Biochemist: The target is a DUF2202 domain-containing protein.

Target sequence: MGCSDYNSTEPITDNLIENNRSSFSIDINSFPYEEISDVEKAGLIFMREEEKLARDIYKEMFHLYGAKVFNNIATSEQTHMNSIKLLLDKYSIEDPVLNDVAGNFNDSNLQNIYNELFEKGSVSLIEAMKVGAVIEEIDIVDLQRSIESDEVNNEDILFVYNNLLKGSANHLRSFVRNLNMQGVSYSPQYLDNETYSKILNGQI

Starting minibinder: MEDKLDILIKIYWDFFALFIKVASLAKRARKIKSEEERKILIKEFEEYEKEYEKMKGLSEMKIEALEDLFKSVKEALEKN

The two are predicted to dock like this:
């Protein structure tokens, strides 16, 4: 059972270790309770299932291909889902994830996106890695929009969103590195070029 | 070629954007100061309802949290 620094050059191990060392372990309830806005409530509901979508896709890609990057990042996405769940519970917001059935979503838009991503990732390992990069771009776009919104002000929510943003940036770097090791270059599909470059350079 | 994924992501983001608009309307509906303001907000509410029904018709999509928010806004507009 190694918590050793084996494979420090491998993206999977580095992401898992980084997520375990993140401030995710901070008790969400240690932040003050603040009145929650409808925008904040909506963001938590949307992010809860968006993180589940990432976890579920990566579990399926790991099942299909056996590449460690998918399993390690799926574990990270479970941690992200749990962080959002703590906020949903703190603010008494009904969790859209009722039975936590993999590949099933309350949000029909996410259900359709999941189905399309699964089809695209089922083509090959390379396409699965591209699907992973796309998912992380979407997460980063949504997290940045939320963090920068004048309507998102609660310290516990901003803390969780910033931790998720750091995690998603790490995940994107891991998928891009894995693609590069296969001789495949990746261009951003949803992030602007400036933000993408900052993420790849570690500035985010 | 138009990527199917791009279309689906746009729809997802359009629903979230509508959620934000209705949330902003809810905030304003709780602070109504005049009948003139109430009439303006009712018009916006009706426009957002039409937008939501159009989106639902295109994809058979339903978002309970957004429907609850619409109900809350309607109650605020009627009460204030």
């Amino acid at each position: 059972m190694g918590c050793s620094d084996y494979n420090s050059t491998e993206p999977i191990t580095d992401n898992l270790i980084e997520n375990n060392r993140s401030s995710f372990s901070i008790d969400i309830n240690s932040f003050p309770y603040e009145e929650i806005s409808d925008v904040e409530k909506a963001g938590l509901i949307f992010m809860r299932e968006e993180e589940k979508l990432a976890r579920d896709i990566y579990k399926e890609m790991f099942h299909l291909y056996g590449a460690k990057v998918f399993n390690n990042i799926a574990t990270s996405e479970q941690t992200h889902m749990n962080s959002i769940k703590l906020l949903l519970d703190k603010y008494s917001i009904e969790d859209p994830v009722l039975n936590d059935v993999a590949g099933n979503f309350n949000d029909s838009n996410l259900q359709n996106i999941y189905n399309e991503l699964f089809e695209k990732g089922s083509v090959s390992l390379i396409e699965a890695m591209k699907v992973g990069a796309v998912i992380e771009e979407i997460d980063i776009v949504d997290l940045q929009r939320s963090i920068e919104s004048d309507e998102v002000n609660n310290e516990d929510i901003l803390f969780v969103y910033n931790n998720l943003l750091k995690g998603s940036a790490n995940h994107l770097r891991s998928f891009v590195r894995n693609l590069n090791m296969q001789g495949v270059s990746y261009s951003p599909q949803y992030l602007d070029n400036e933000t993408y470059s900052k993420i790849l350079n570690g500035q985010i | 070629m138009e990527d199917k994924l791009d279309i689906l992501i746009k729809i997802y983001w359009d629903f979230f954007a509508l959620f934000i608009k209705v949330a902003s309307l809810a905030k304003r509906a709780r602070k109504i100061k005049s009948e003139e303001e109430r009439k303006i907000l009712i018009k916006e509410f009706e426009e957002y309802e039409k937008e939501y029904e159009k989106m639902k018709g295109l994809s058979e999509m339903k978002i309970e949290a957004l429907e609850d928010l619409f109900k809350s806004v309607k109650e605020a507009l009627e009460k204030n």

All structures and binding effects here are predictions, so experiments might show something different.

Briefly, what does the binder edit p.Ile20Tyr do to binding?

Structural biologist: It has little predicted effect, so Ile20 stays. Tyrosine keeps the contact with target Val39 and adds one with Ser149, to no evident benefit.

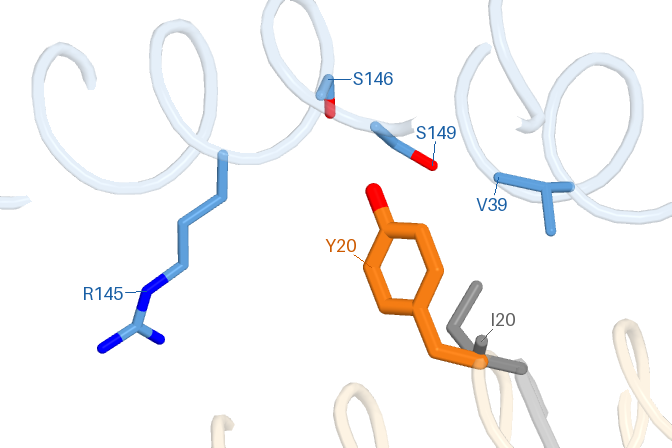
p.Ile20Tyr near target Val39 and Ser149, with the old side chain gray, the new orange and target residues blue. Dashes in these pictures mark polar contacts in a single prediction; a bond that most other predictions lack is treated as absent in the text.

Biochemist: How does p.Met61Ile rank against the best design so far?

Structural biologist: Above it in predicted binding, so it is kept. Both side chains rest against target Ser108 and Asn109, leaving the gain unexplained. Branched isoleucine may stiffen this binder loop.

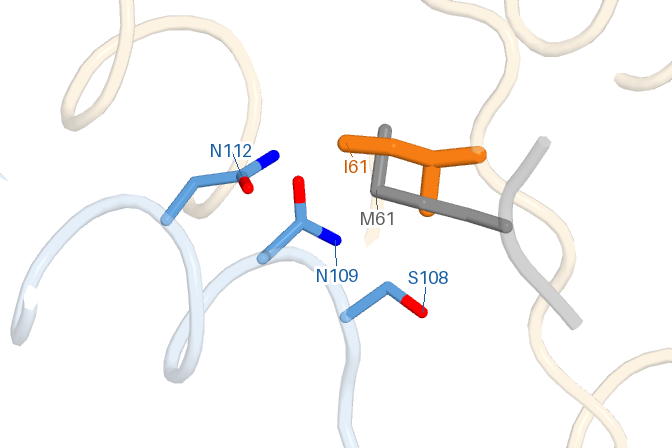
p.Met61Ile beside target Ser108 and Asn109.

Biochemist: Your verdict on p.Ile20Tyr in this background: tighter, looser or the same?

Structural biologist: About the same, as modelled, and it is set aside. This first-helix position still meets target Val39, and now touches Arg145 and hydrogen-bonds to Ser146. Extra contacts need not help.

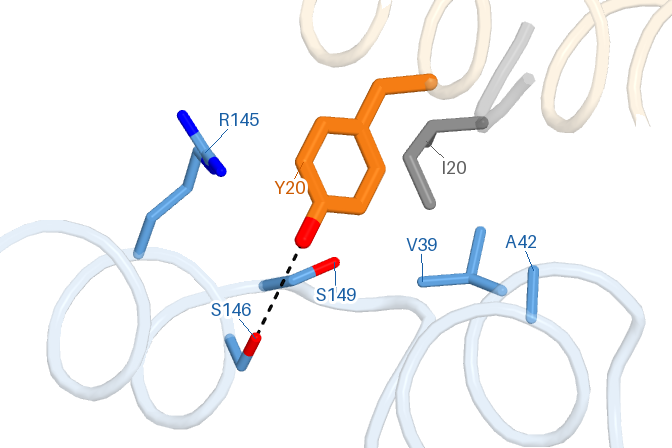
p.Ile20Tyr with target Val39, Arg145 and Ser146.

Biochemist: Is p.Phe16Gln/p.Arg30Asn favourable or unfavourable?

Structural biologist: Favourable in the prediction, and both carry forward. In the first helix, Gln16 retains target Phe46 but loses Gly43, while Asn30 gives up a salt bridge to target Asp38. Binder Ser24 gains a hydrogen bond to target Glu151. Neither edit can be credited alone.

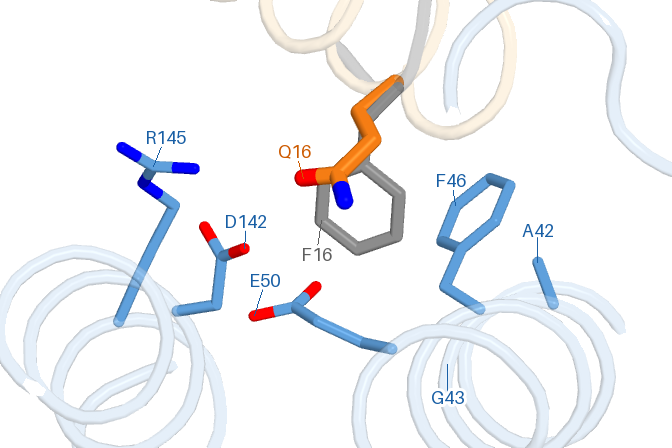
p.Phe16Gln near target Gly43, Phe46 and Glu50.

Biochemist: What does p.Ile20Tyr/p.Ile63Ser do to binding?

Structural biologist: It improves predicted binding, and both are kept. Tyr20 extends beyond target Val39 to Ala42, Gly43 and Phe46, while loop residue 63 stops grazing target Asp107 and Asn109. Binder Tyr12 and Gln16 gain contacts with target Glu50. The ring may use space vacated by binder Phe16, but this step doesn't separate the edits.

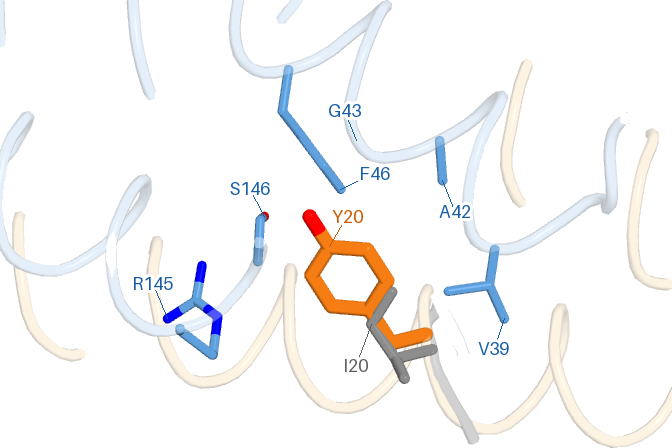
p.Ile20Tyr with target Val39, Ala42, Gly43 and Phe46.

Biochemist: Where does p.Trp13Leu/p.Ala23Ser rank?

Structural biologist: Far below the best design so far in predicted binding, so it is dropped. In the first helix, Leu13 still meets target Ile138, Val141 and Tyr190, but trades tryptophan's hydrogen bond to Asp142 for a backbone one to Arg145. Ser23 leaves target Asp38 and hydrogen-bonds to Glu151. Binder Leu8 and Gln16 also lose contacts.

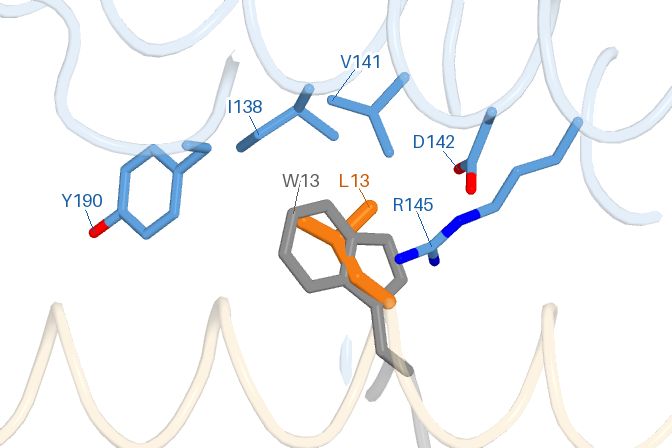
p.Trp13Leu among target Ile138, Val141, Asp142 and Tyr190.

Biochemist: Is p.Gln16Arg/p.Ala23Gly tighter, looser or the same?

Structural biologist: Looser, as computed, and neither is kept. Arg16 replaces hydrogen bonds to target Glu50, Asp142 and Arg145 with salt bridges to the two acids. Gly23 only brushes target Asp38 and Val39, where alanine sits closely. Glycine may destabilize the helix, or arginine may crowd its neighbours.

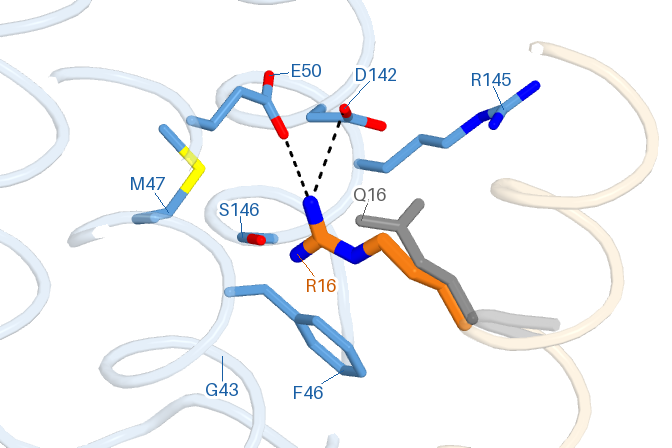
p.Gln16Arg near target Glu50, Asp142 and Arg145.

Biochemist: Is p.Trp13Leu alone favourable or unfavourable?

Structural biologist: Unfavourable for predicted binding, so Trp13 stays. The hydrogen bond to target Asp142 again disappears, and leucine probably fills the hydrophobic patch less fully. The loss is smaller than with p.Ala23Ser included, suggesting that serine adds harm in that pairing.

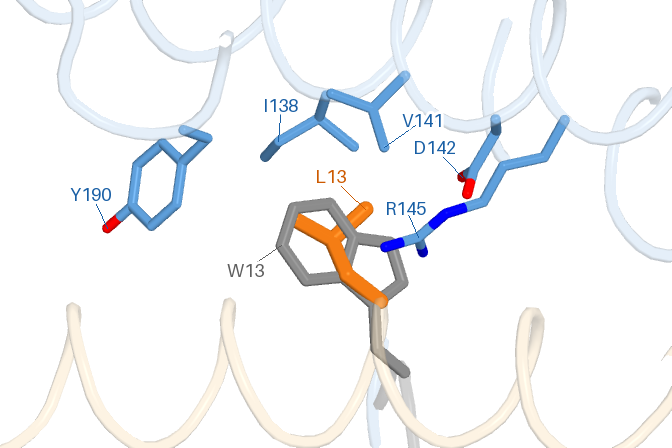
p.Trp13Leu with target Ile138, Asp142 and Arg145.

Biochemist: How does p.Ile11Val/p.Tyr12Phe affect binding?

Structural biologist: It greatly impairs modelled binding and is discarded. In the first helix, Val11 loses a faint contact with target Asn109. Phe12 keeps target Asn109, Leu110 and Ile113 but loses Phe46 and the hydrogen bond to Glu50. The missing hydroxyl is a plausible cause, though it isn't isolated.

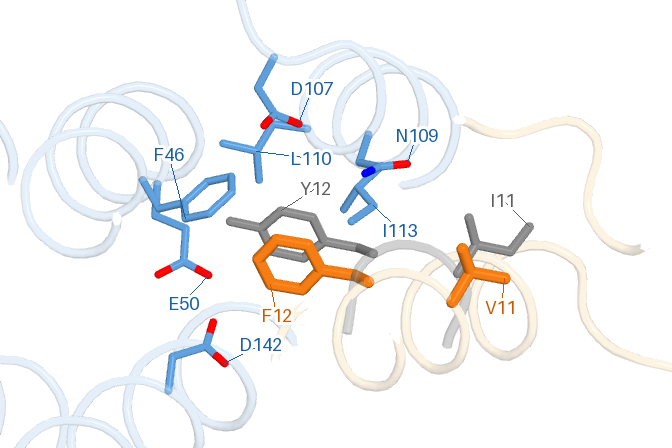
p.Ile11Val/p.Tyr12Phe near target Phe46, Glu50 and Asn109.

Biochemist: How does p.Tyr12Glu rank?

Structural biologist: Far below the best design so far in the prediction, so Tyr12 stays. The variant cannot be placed reliably, so its contacts are unknown. Replacing a ring against target Phe46 and Ile113 with a negative charge near Glu50 could cost packing and add repulsion.

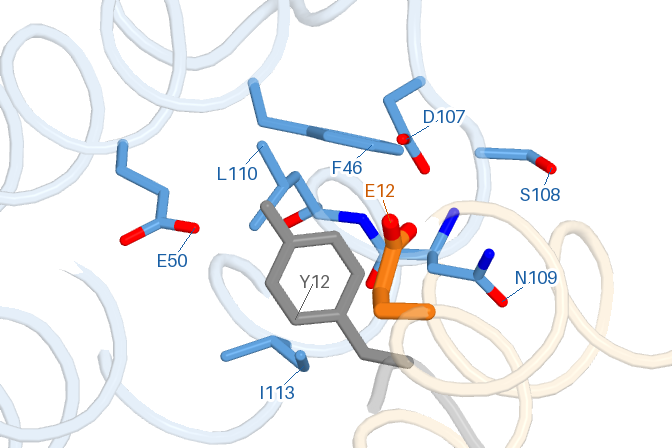
p.Tyr12Glu laid onto the earlier design's pose, near target Phe46, Glu50 and Ile113.

Biochemist: Your verdict on p.Phe15Arg/p.Leu69Tyr?

Structural biologist: Much looser, as predicted, and both are dropped. First-helix Arg15 keeps target Phe46, adding a salt bridge to Asp107 and a hydrogen bond to Asn109. Third-helix Tyr69 presses more closely on target Asp38. However, binder Tyr12 and Gln16 lose contacts with target Glu50, which may outweigh those gains.

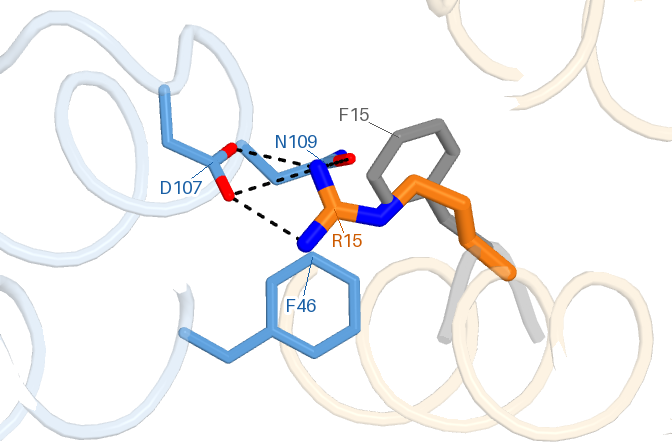
p.Phe15Arg beside target Phe46, Asp107 and Asn109.

Biochemist: Is p.Ile61Ser favourable or unfavourable?

Structural biologist: Unfavourable, as modelled, so Ile61 stays. A hydrogen bond replaces packing against target Asn109. Since isoleucine also beats methionine, this loop position seems to suit compact, branched hydrophobic bulk.

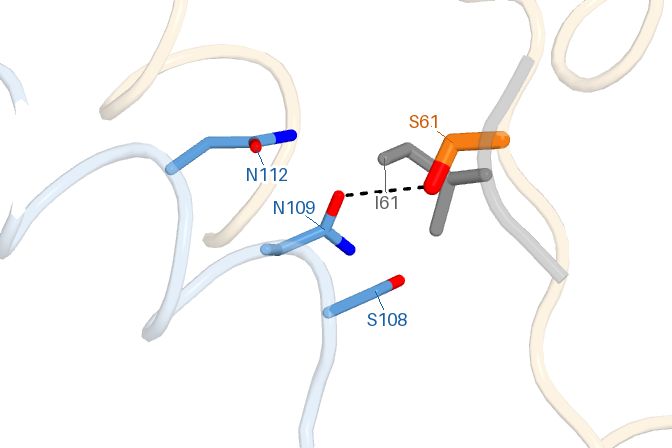
p.Ile61Ser near target Ser108, Asn109 and Asn112.

Biochemist: Briefly, p.Phe19Tyr and binding?

Structural biologist: No appreciable predicted effect, so Phe19 remains. Either ring reaches from the first helix to target Ala42 and Phe46, and the hydroxyl finds no new target partner.

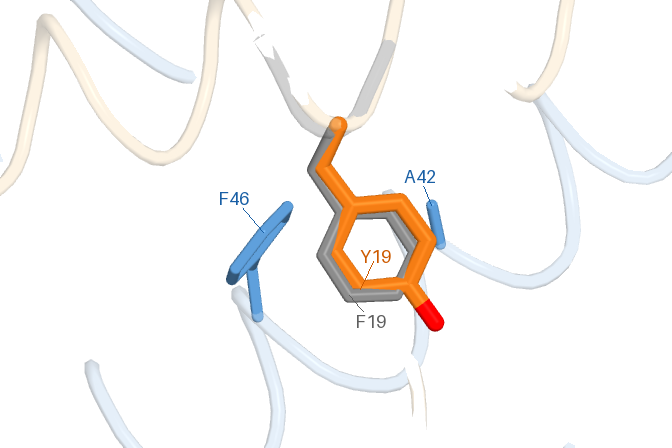
p.Phe19Tyr beside target Ala42 and Phe46.

Biochemist: Where does p.Ile9Arg rank?

Structural biologist: Above the best design so far in predicted binding, and it is kept. This first-helix residue retains target Ile138 and Tyr190, releases Ile113 and gains a salt bridge to Asp142. Binder Leu5 shifts onto target Ile113, Ile138 and Tyr190. Arginine's long stem probably preserves packing while its tip pairs with the acid.

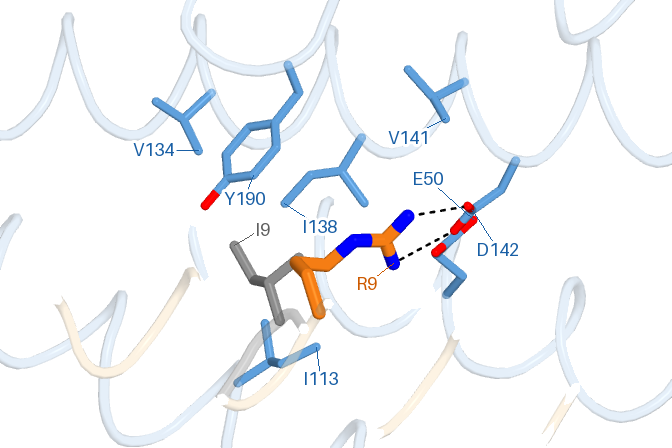
p.Ile9Arg among target Ile113, Ile138, Asp142 and Tyr190.

Biochemist: Is p.Leu8Arg/p.Glu64Ser tighter, looser or the same?

Structural biologist: Much looser in the prediction, so neither is kept. First-helix Arg8 retains target Asn112 and Ile113 and gains a salt bridge to Glu116, but loses a backbone hydrogen bond to Asn109. Third-helix Ser64 loses glutamate's hydrogen bonds to target Ser108. Either edit could be responsible.

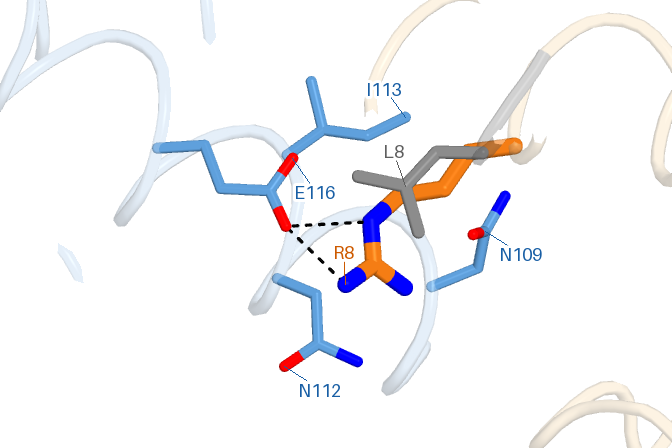
p.Leu8Arg near target Asn112, Ile113 and Glu116.

Biochemist: Is p.Leu8Asp/p.Ala26Tyr favourable or unfavourable?

Structural biologist: Strongly unfavourable, as computed, and it is dropped. No dependable bound arrangement emerges, so explanations are tentative. Aspartate would bring charge against target Ile113 and near acidic Glu116, while tyrosine adds bulk further along the helix, where Ala26 skims target Asp38.

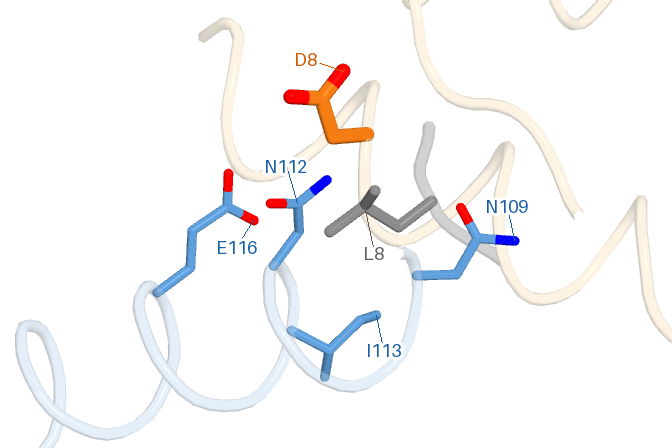
p.Leu8Asp with target Asn109, Ile113 and Glu116.

Biochemist: Which design is best overall?

Structural biologist: The one carrying p.Ile9Arg/p.Phe16Gln/p.Ile20Tyr/p.Arg30Asn/p.Met61Ile/p.Ile63Ser. It is predicted to bind far better than the start, with a confidently modelled interface.

Final sequence: MEDKLDILRKIYWDFQALFYKVASLAKRANKIKSEEERKILIKEFEEYEKEYEKMKGLSEIKSEALEDLFKSVKEALEKN

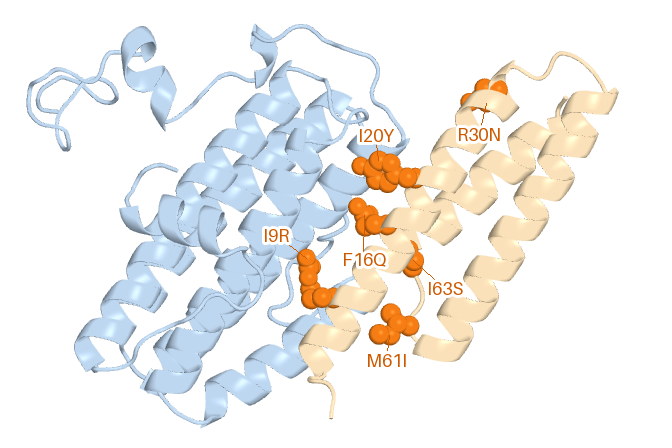
The final complex, with the target pale blue, the binder pale orange and side chains differing from the start as orange spheres.

Biochemist: What does this target want from a binder?

Structural biologist: The predictions favour a largely hydrophobic first-helix face: Leu5 and Leu8 against target Ile113, Tyr12 against target Phe46, Trp13 against target Val141, and aromatic residues 19 and 20 around target Val39. They also favour Arg9 pairing with target Asp142, and Ile61, perhaps helped by Glu64, beside target Ser108.

They disfavour shrinking binder Trp13, placing glutamate at 12 or serine at 61, and, judging only from paired edits, removing Tyr12's hydroxyl or adding charge at 8 or 15. New salt bridges alone are no guarantee of better predicted binding, especially when existing contacts are lost.